Our target was a DUF938 domain-containing protein from Iodidimonas gelatinilytica, possibly just one domain of it. The site combined an exposed strand edge with a neighbouring helix and the nonpolar surface between them.

Target sequence: MTEKRYAPATERNRDAILDVLKDHLPAHGQVLELASGTGQHAVYFAPRLAPRIWQPSDLMADNIASISAWTKEMPCETLRDPIRLDASDPAC

Starting minibinder, 86 residues: GKYKVIIIMTVDAKNEEEAREKLKKEFKRVMKFLRKNGVKISEKEQEALFEKVFKELVEKIKELHPGDEAEAFKNFGSVVNIVNVQ

Computed backbone of the complex, before any changes:
């Protein structure tokens, strides 16, 4: 069962983050997002940063399911399906 | 096909100083992770990027929430790393 998950309701500054990403990313290429969480950033940023290819990822299976559900509801040709990526914390 | 790897973290904070401290903690954790995974990174360059991006984002959020610093830093996101990989 695919099911969307929501992080706290409104990212206060996602449009400010978008502006920073536009300034710091090349105009094209692949962007790997580590620890994409619910997928809310991926579905917001990917269409607004086209033609860059957005690759979401997360370690947690519940987050992968959430990202997948979001991408099905808000399809975008430059947004890849999520990949499971071990981004566990390094030892201190 | 090279990747730009990004990490975005969100914190709840009462003011700019607290937000910076919480995000800097996440930045240090991510730096350790990237080094553990063999990513060649300049700590000096990544720290400068973190500080520059944080200052840019703070300026933008204060314009959105003039006179209300507590609201500005509630659920505040920042880009903690942008790294070339492969």
């Amino acid at each position: 069962m695919t099911e969307k998950r929501y992080a706290p309701a409104t990212e206060r500054n996602r449009d400010a983050i978008l502006d920073v990403l536009k300034d710091h990313l090349p105009a094209h290429g692949q962007v790997l997002e580590l620890a994409s969480g619910t997928g809310q950033h991926a579905v917001y940023f990917a269409p607004r940063l086209a033609p860059r290819i957005w690759q979401p990822s997360d370690l947690m299976a519940d987050n992968i399911a959430s990202i997948s559900a979001w991408t099905k509801e808000m399809p975008c040709e430059t947004l890849r399906d999520p990949i499971r990526l071990d981004a566990s914390d390094p030892a201190c | 096909g090279k990747y730009k790897v990004i990490i975005i973290m969100t914190v709840d904070a009462k003011n700019e100083e607290e937000a910076r401290e919480k995000l800097k903690k996440e930045f240090k954790r991510v730096m350790k992770f990237l080094r553990k995974n063999g990513v060649k990174i300049s700590e000096k360059e990544q720290e400068a990027l973190f500080e520059k991006v944080f200052k840019e984002l703070v300026e933008k959020i204060k314009e959105l929430h003039p006179g209300d610093e507590a609201e500005a830093f509630k659920n505040f996101g920042s880009v903690v790393n942008i790294v070339n990989v492969q």

The structures and effects I describe came from prediction rather than measurement, and real binding may differ.

At the start, the binder's first strand paired with the target's strand from Gln30 to Leu34, and its second helix lay along the target's Ala16, Ile17 and Val20. Each step made substitutions in the running best. The residues substituted are always the binder's, and the partners they touch are the target's.

## Step 1: N75D+G77K

The binder's Asn75, in a loop, hydrogen-bonded to the backbone of the target's Thr10 and Arg12. Gly77, on the second strand, made a backbone hydrogen bond to Asn13. What N75D+G77K did, basically, was leave predicted binding about as it was, so we kept the starting design.

Lys77 reached Ile17, His41 and Phe45 and formed a salt bridge with Glu33, while Asp75 bonded only to Thr10. The pose shifted, and gains and losses may have cancelled.

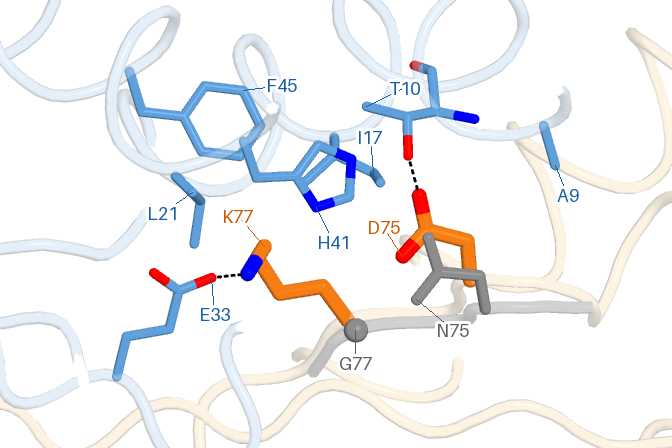
N75D+G77K near the target's Thr10, Glu33 and His41, with the old binder overlaid on the new pose, old side chains gray, new ones orange and target residues blue. These views use one predicted model apiece and draw its polar contacts as dashes; the text counts only contacts that most of the models share.

## Step 2: A72L+G77K

Ala72, on the third helix, only grazed the target's Arg12, and Gly77 had its backbone bond to Asn13. Against the running best, A72L+G77K won on predicted affinity, and we carried both substitutions forward.

Lys77 lay against Ile17, salt-bridged to Glu33 and hydrogen-bonded to His41, while Leu72 made no lasting contact. The first strand slid into a new register, with the binder's Ile6 pairing with the target's Gln30 and Leu32 instead of Leu32 and Leu34. Lysine plausibly suited this spot, being greasy along its length and charged at its tip, but it had not sufficed in step 1.

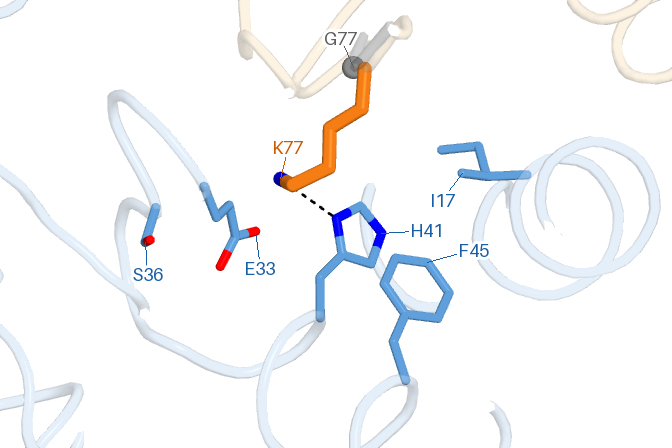
G77K near the target's Ile17, Glu33 and His41, with the old binder overlaid on the new pose.

## Step 3: I61D+N75T

Ile61, on the second helix, rested on the target's Asn13, and Asn75 now made a backbone hydrogen bond to that residue. Predicted binding under I61D+N75T was badly impaired.

Asp61 gained a salt bridge to Arg12, and Thr75 touched Ala7. Both had left Asn13, and the new charge pair apparently could not compensate.

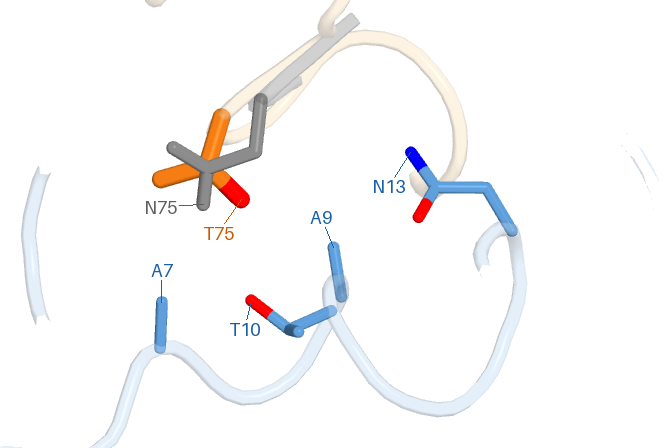
N75T with the target's Ala7, Ala9, Thr10 and Asn13.

## Step 4: F33T+K77T

Phe33, on the first helix, sat against the target's Ala91 and Cys92, while Lys77 held Ile17, Glu33 and His41. We evaluated F33T+K77T, and this binder was predicted to bind far more weakly than the running best.

Thr33 touched Ala87 and Ser88. Thr77 kept Ile17 and bonded to Thr10 and Asn13, but lost Glu33 and His41. The first strand slipped back toward its starting register, perhaps because these short side chains anchored it less well.

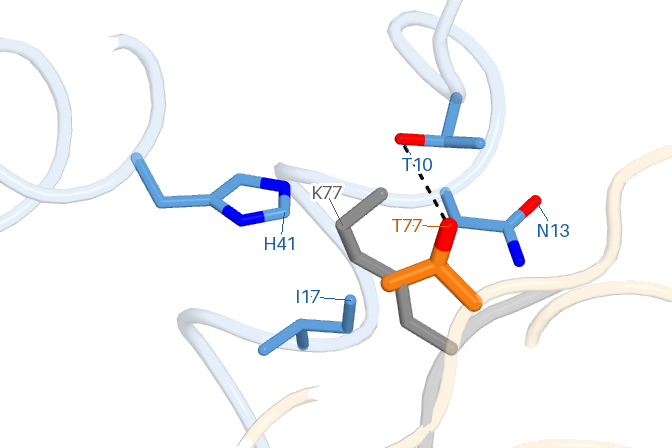
K77T near the target's Thr10, Asn13, Ile17 and His41, with the old binder overlaid on the new pose.

## Step 5: T10S+V79W

The binder's Thr10, on the first strand, hydrogen-bonded to the backbone of the target's Leu34 and Ala35. Val79, on the second strand, brushed Leu21 and Leu25. The T10S+V79W variant probably bound much worse, according to the prediction.

Ser10 kept its side-chain bonds but lost the backbone pairing with Leu34. Trp79 spread across Val20, Leu21, His24 and Leu25, where its bulk may have crowded the interface.

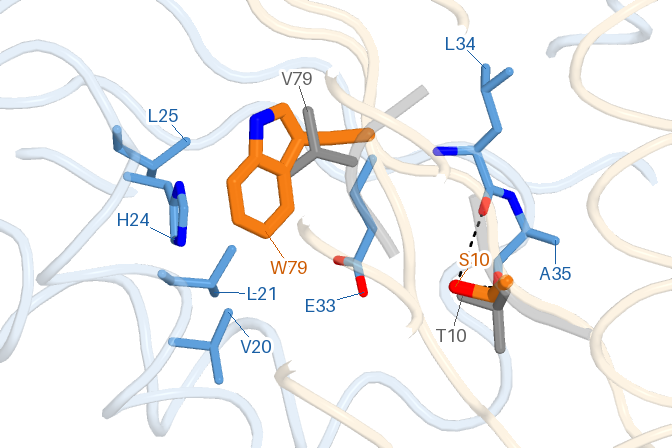
T10S+V79W with the target's Val20, Leu21, His24, Leu25, Leu34 and Ala35.

## Step 6: I6V+N75D

Ile6 paired with the target's strand and nestled against Leu25, Pro26, Gly29 and Val31, while Asn75 bonded to Asn13. What I6V+N75D did was sharply reduce predicted binding.

Val6 fell back to the starting register, touching Leu21 and Val31, and Asp75 traded Asn13 for Ala9. Either the smaller side chain or the new charge could have unsettled the pose.

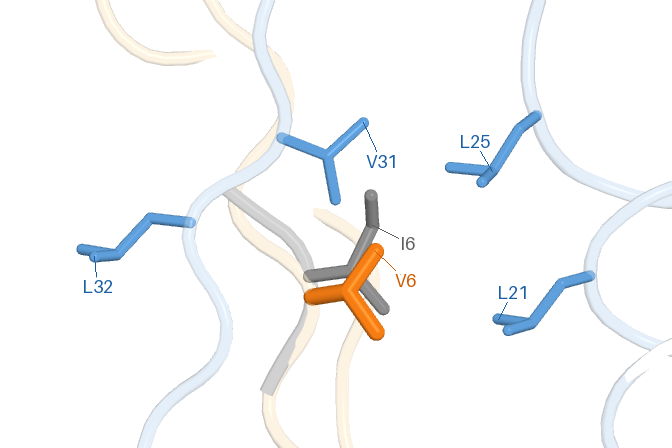
I6V near the target's Leu21, Leu25, Val31 and Leu32, with the old binder overlaid on the new pose.

## Step 7: L64Y+I82T

Leu64, on the second helix, touched the target's Ala16, and Ile82, on the second strand, touched Pro26. Against the running best, L64Y+I82T lost on predicted affinity.

Tyr64 kept Ala16, added Asp15 and hydrogen-bonded to Asp19, but Thr82 held no stable contact. The lost nonpolar packing may have outweighed an exposed hydrogen bond.

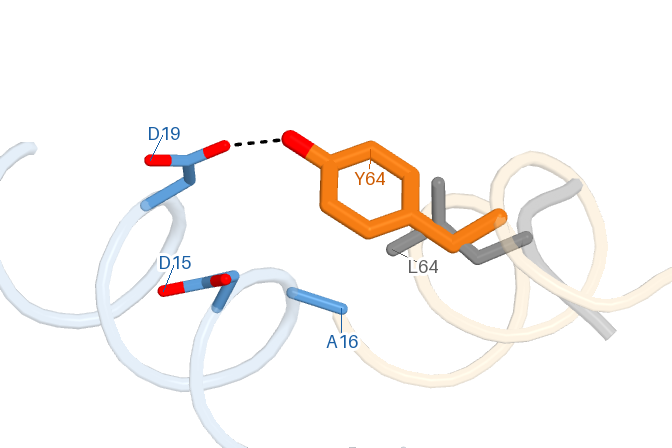
L64Y with the target's Asp15, Ala16 and Asp19.

## Step 8: L57D+K77R

Leu57, on the second helix, lay against the target's Ile17 and Val20, and Lys77 bridged to Glu33. Modelled binding under L57D+K77R was severely impaired.

The complex could not be placed reliably, so I have no new contacts to report. A carboxylate on that nonpolar patch would be costly, though arginine may also have fitted poorly.

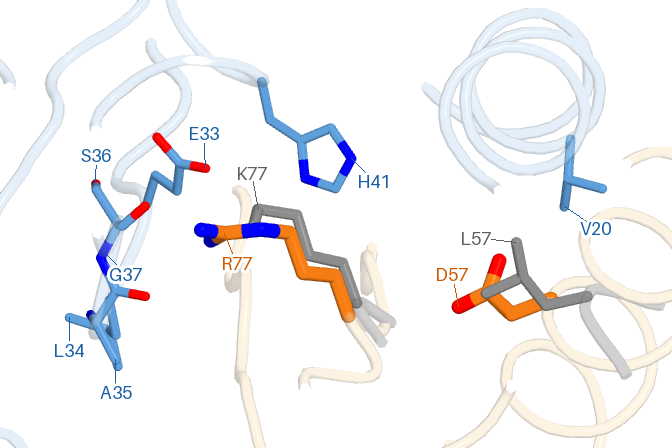
L57D+K77R near the target's Val20, Glu33 and His41, with the variant overlaid on the earlier design's pose.

## Step 9: M9L+K60I

Met9, on the first strand, touched the target's Leu34 and Ala35. Lys60, on the second helix, stretched across Ala16, Asp19 and Val20. When we evaluated M9L+K60I, it was expected to bind far more weakly than the running best.

Leu9 lost regular contact, and Ile60 kept only Ala16. Both positions seemed to need the reach of a long, flexible side chain.

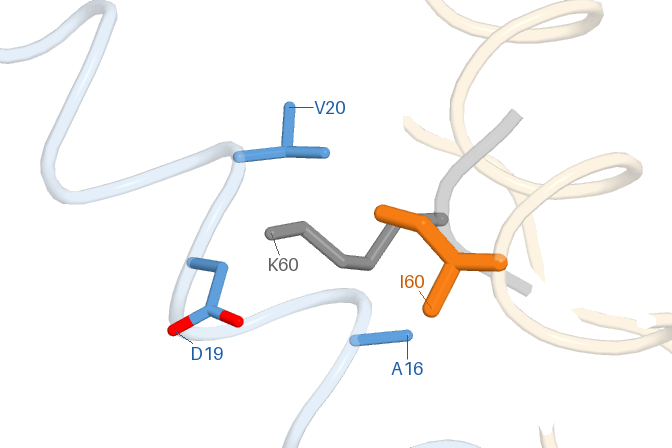
K60I with the target's Ala16, Asp19 and Val20.

## Step 10: E56R+K60R

Glu56, on the second helix, touched the target's Val20 and hydrogen-bonded to His24, close to the like-charged Asp23. Lys60 lay over Ala16, Asp19 and Val20. The E56R+K60R variant probably bound better, by the prediction, and it became the running best.

Arg56 still covered Val20 and His24, without the hydrogen bond or the repulsion. Arg60 kept the lysine's contacts and added a salt bridge to Asp19. Together, they likely matched this acidic helix face better. Elsewhere, the binder's Asp68 replaced its Glu71 as the salt-bridge partner of the target's Arg12.

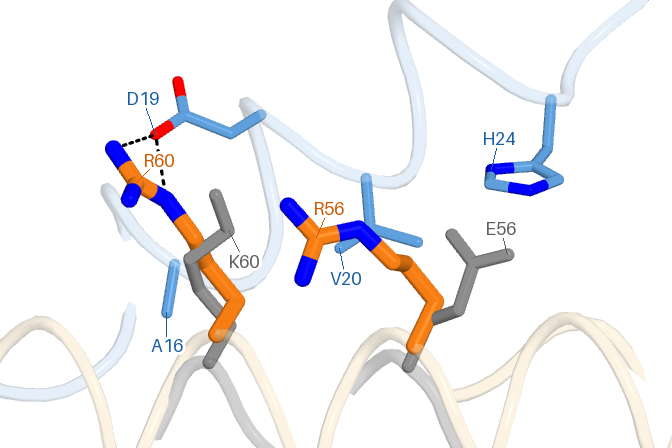
E56R+K60R with the target's Ala16, Asp19, Val20 and His24.

## Step 11: K4P+I61Y

Lys4, on the first strand, touched the target's Pro26 and paired with Gln30, while Ile61 now only skimmed Ala16. What K4P+I61Y did was greatly reduce computed binding.

Pro4 kept both contacts and added His28, and Tyr61 touched Asn13 and Ala16. These contacts did not explain the loss, although proline often strains a strand.

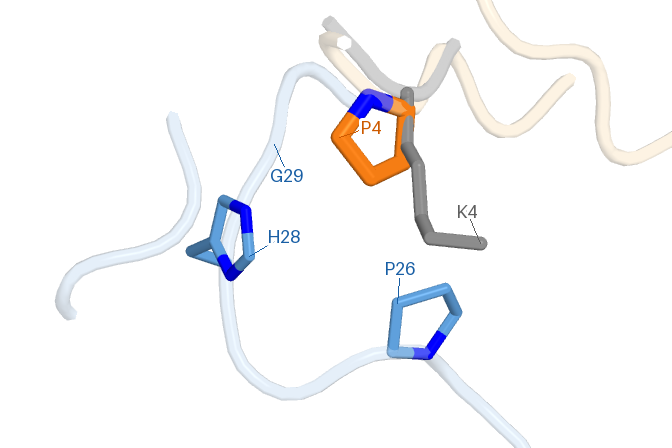
K4P with the target's Pro26, His28 and Gly29.

## Step 12: M9S+N75D

Met9 now rested on the target's Leu34 and Ala87, and Asn75 touched the target's Thr10 and bonded to Asn13. Against the running best, M9S+N75D lost heavily on predicted affinity.

Ser9 made no lasting contact, Asp75 touched only Ala9, and the strand slipped back. Serine was presumably too short, and aspartate again came without the bond to Asn13.

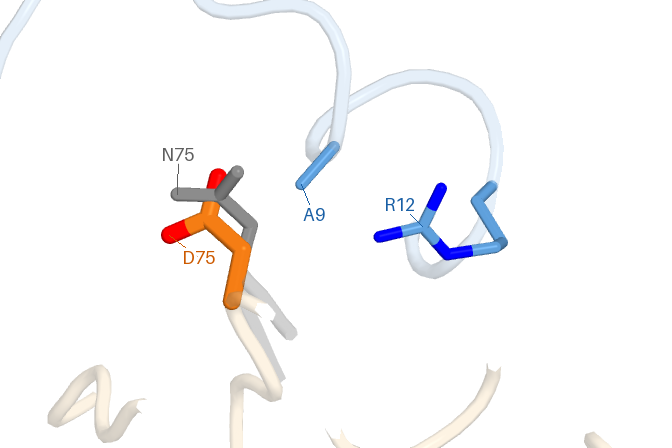
N75D near the target's Ala9 and Arg12, with the old binder overlaid on the new pose.

## Step 13: L72V+K77G

Leu72 had by now settled against the target's Arg12 and Asn13, and Lys77 still held Ile17, Glu33 and His41. Expected binding under L72V+K77G was greatly impaired.

Val72 lost contact, Gly77 only brushed Asn13 and Ile17, and the strand slid back. This fitted the idea of Lys77 as an anchor, although position 72 changed too.

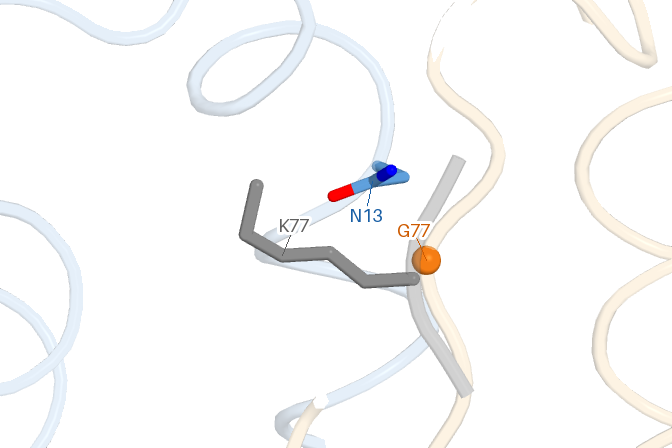
K77G near the target's Asn13, with the old binder overlaid on the new pose.

## Step 14: I6V+L64E

Ile6 sat against the target's Leu25, Pro26 and Val31, and Leu64 against Ala16. We evaluated I6V+L64E and found its predicted binding far weaker than that of the running best.

Both new residues kept the same partners, so the contacts offered no explanation. Valine may have filled the space less well, or glutamate may have suffered near the target's Asp15 and Asp19.

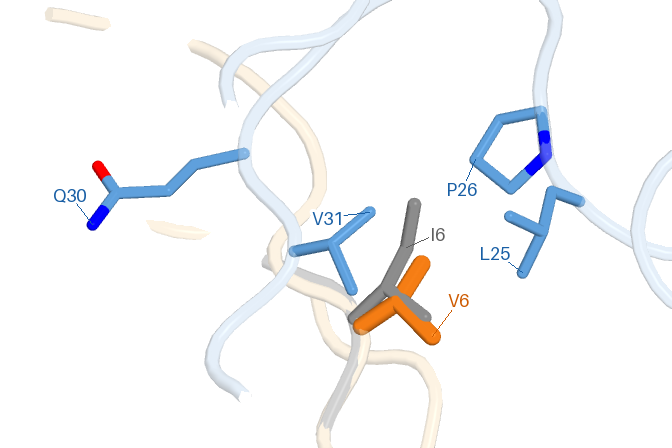
I6V with the target's Leu25, Pro26, Gln30 and Val31.

## Step 15: L57F+I82L

Leu57 covered the target's Ile17 and Val20, and Ile82 touched Pro26. The L57F+I82L variant probably bound much worse, judging by the prediction.

Phe57 kept both partners and added Leu21, while Leu82 stayed on Pro26. Little was visibly lost, so a poorer shape fit was only my guess.

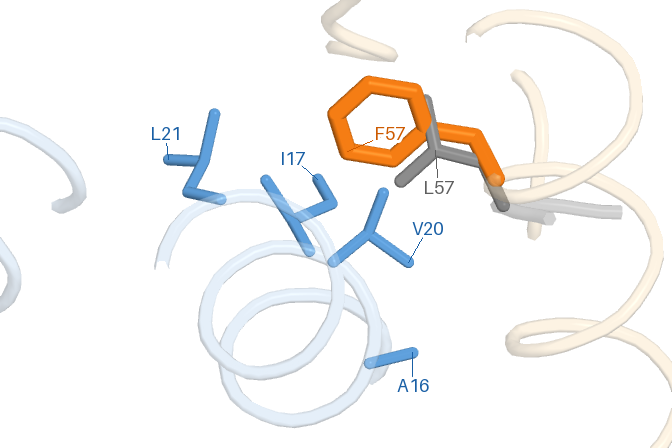
L57F with the target's Ala16, Ile17, Val20 and Leu21.

## Step 16: F33I+E71Q

Phe33 now lay on the target's Pro90 and Ala91, while Glu71, on the third helix, grazed Ala9 and Arg12. What F33I+E71Q did was cut predicted binding steeply.

Ile33 moved to Ser88, Gln71 hardly touched Arg12, and the strand slipped back. As in step 4, losing the aromatic ring may have loosened the hold on that target loop.

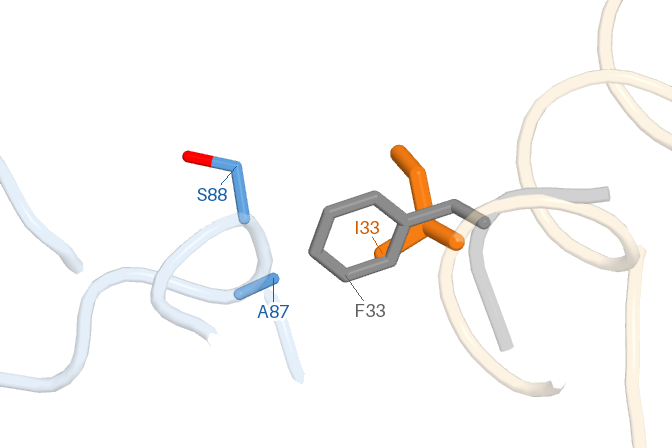
F33I near the target's Ala87 and Ser88, with the old binder overlaid on the new pose.

## Step 17: I6L+L72F

Ile6 touched the target's Leu25, Pro26 and Val31, and Leu72 touched Arg12 and Asn13, with a backbone bond to the latter. Against the running best, I6L+L72F lost by a wide margin on computed affinity.

Leu6 kept the same partners. Phe72 kept its packing but lost the bond, and the binder's Asp68 gave up Arg12 to Glu71. The ring may have disturbed this corner, or leucine may have suited the strand less well.

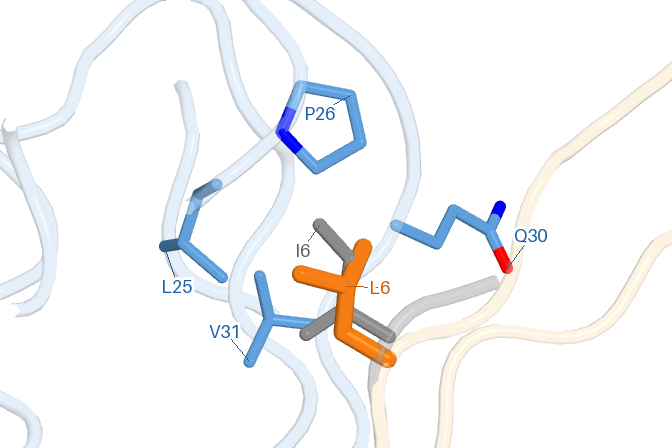
I6L with the target's Leu25, Pro26, Gln30 and Val31.

## Step 18: K4L+F76H

Lys4 touched the target's Pro26 and paired with Gln30, while Phe76, on the second strand, just brushed Asn13 and Ile17. Predicted binding under K4L+F76H was strongly impaired.

Leu4 added Leu25 and paired with Leu32 as well, while His76 had no stable contact. Leucine may have competed for the spot that the binder's Ile6 had occupied, drawing the strand back to its starting register.

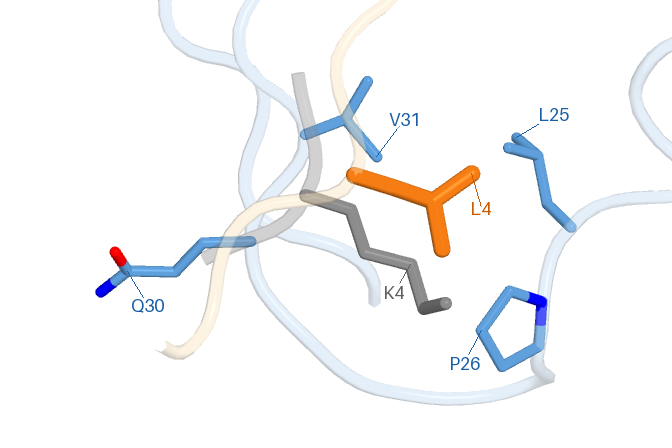
K4L near the target's Leu25, Pro26, Gln30 and Val31, with the old binder overlaid on the new pose.

## What the predictions favored

The best design came from step 10 and carried E56R+K60R+A72L+G77K. It was predicted to bind far better than the start, with a confidently modelled interface.

Final sequence: GKYKVIIIMTVDAKNEEEAREKLKKEFKRVMKFLRKNGVKISEKEQEALFEKVFKRLVERIKELHPGDEAELFKNFKSVVNIVNVQ

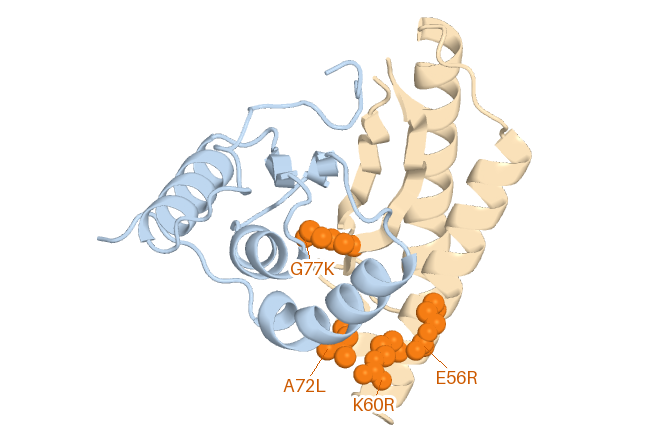
The final complex, with the target pale blue, the binder pale orange and the side chains that differ from the start as orange spheres.

Substitutions always came in pairs, so my advice on single positions is inference. The predictions favored a binder strand paired along the target's Gln30 to Leu34, with Ile6 against Leu25, Pro26 and Val31, Ile8 against Leu21 and Trp54, a long Met9 on Leu34, and Thr10 bonding to the backbone. The binder's aromatic Phe33 and nonpolar Ile82 covered the target loops on either side.

Facing the target's helix, they favored a leucine at binder position 57 over Ile17 and Val20, flanked by arginines at 56 and 60 near Asp23 and Asp19. They also favored Lys77 reaching the target's Glu33 and His41, with Leu72 and Asn75 beside its Asn13.

What they disfavored were pairs that shortened these anchors, put acids on the binder's second helix, or brought bulky rings into the interface. Extra contacts alone promised little, and every variant that slid back toward the starting register was predicted to bind much worse.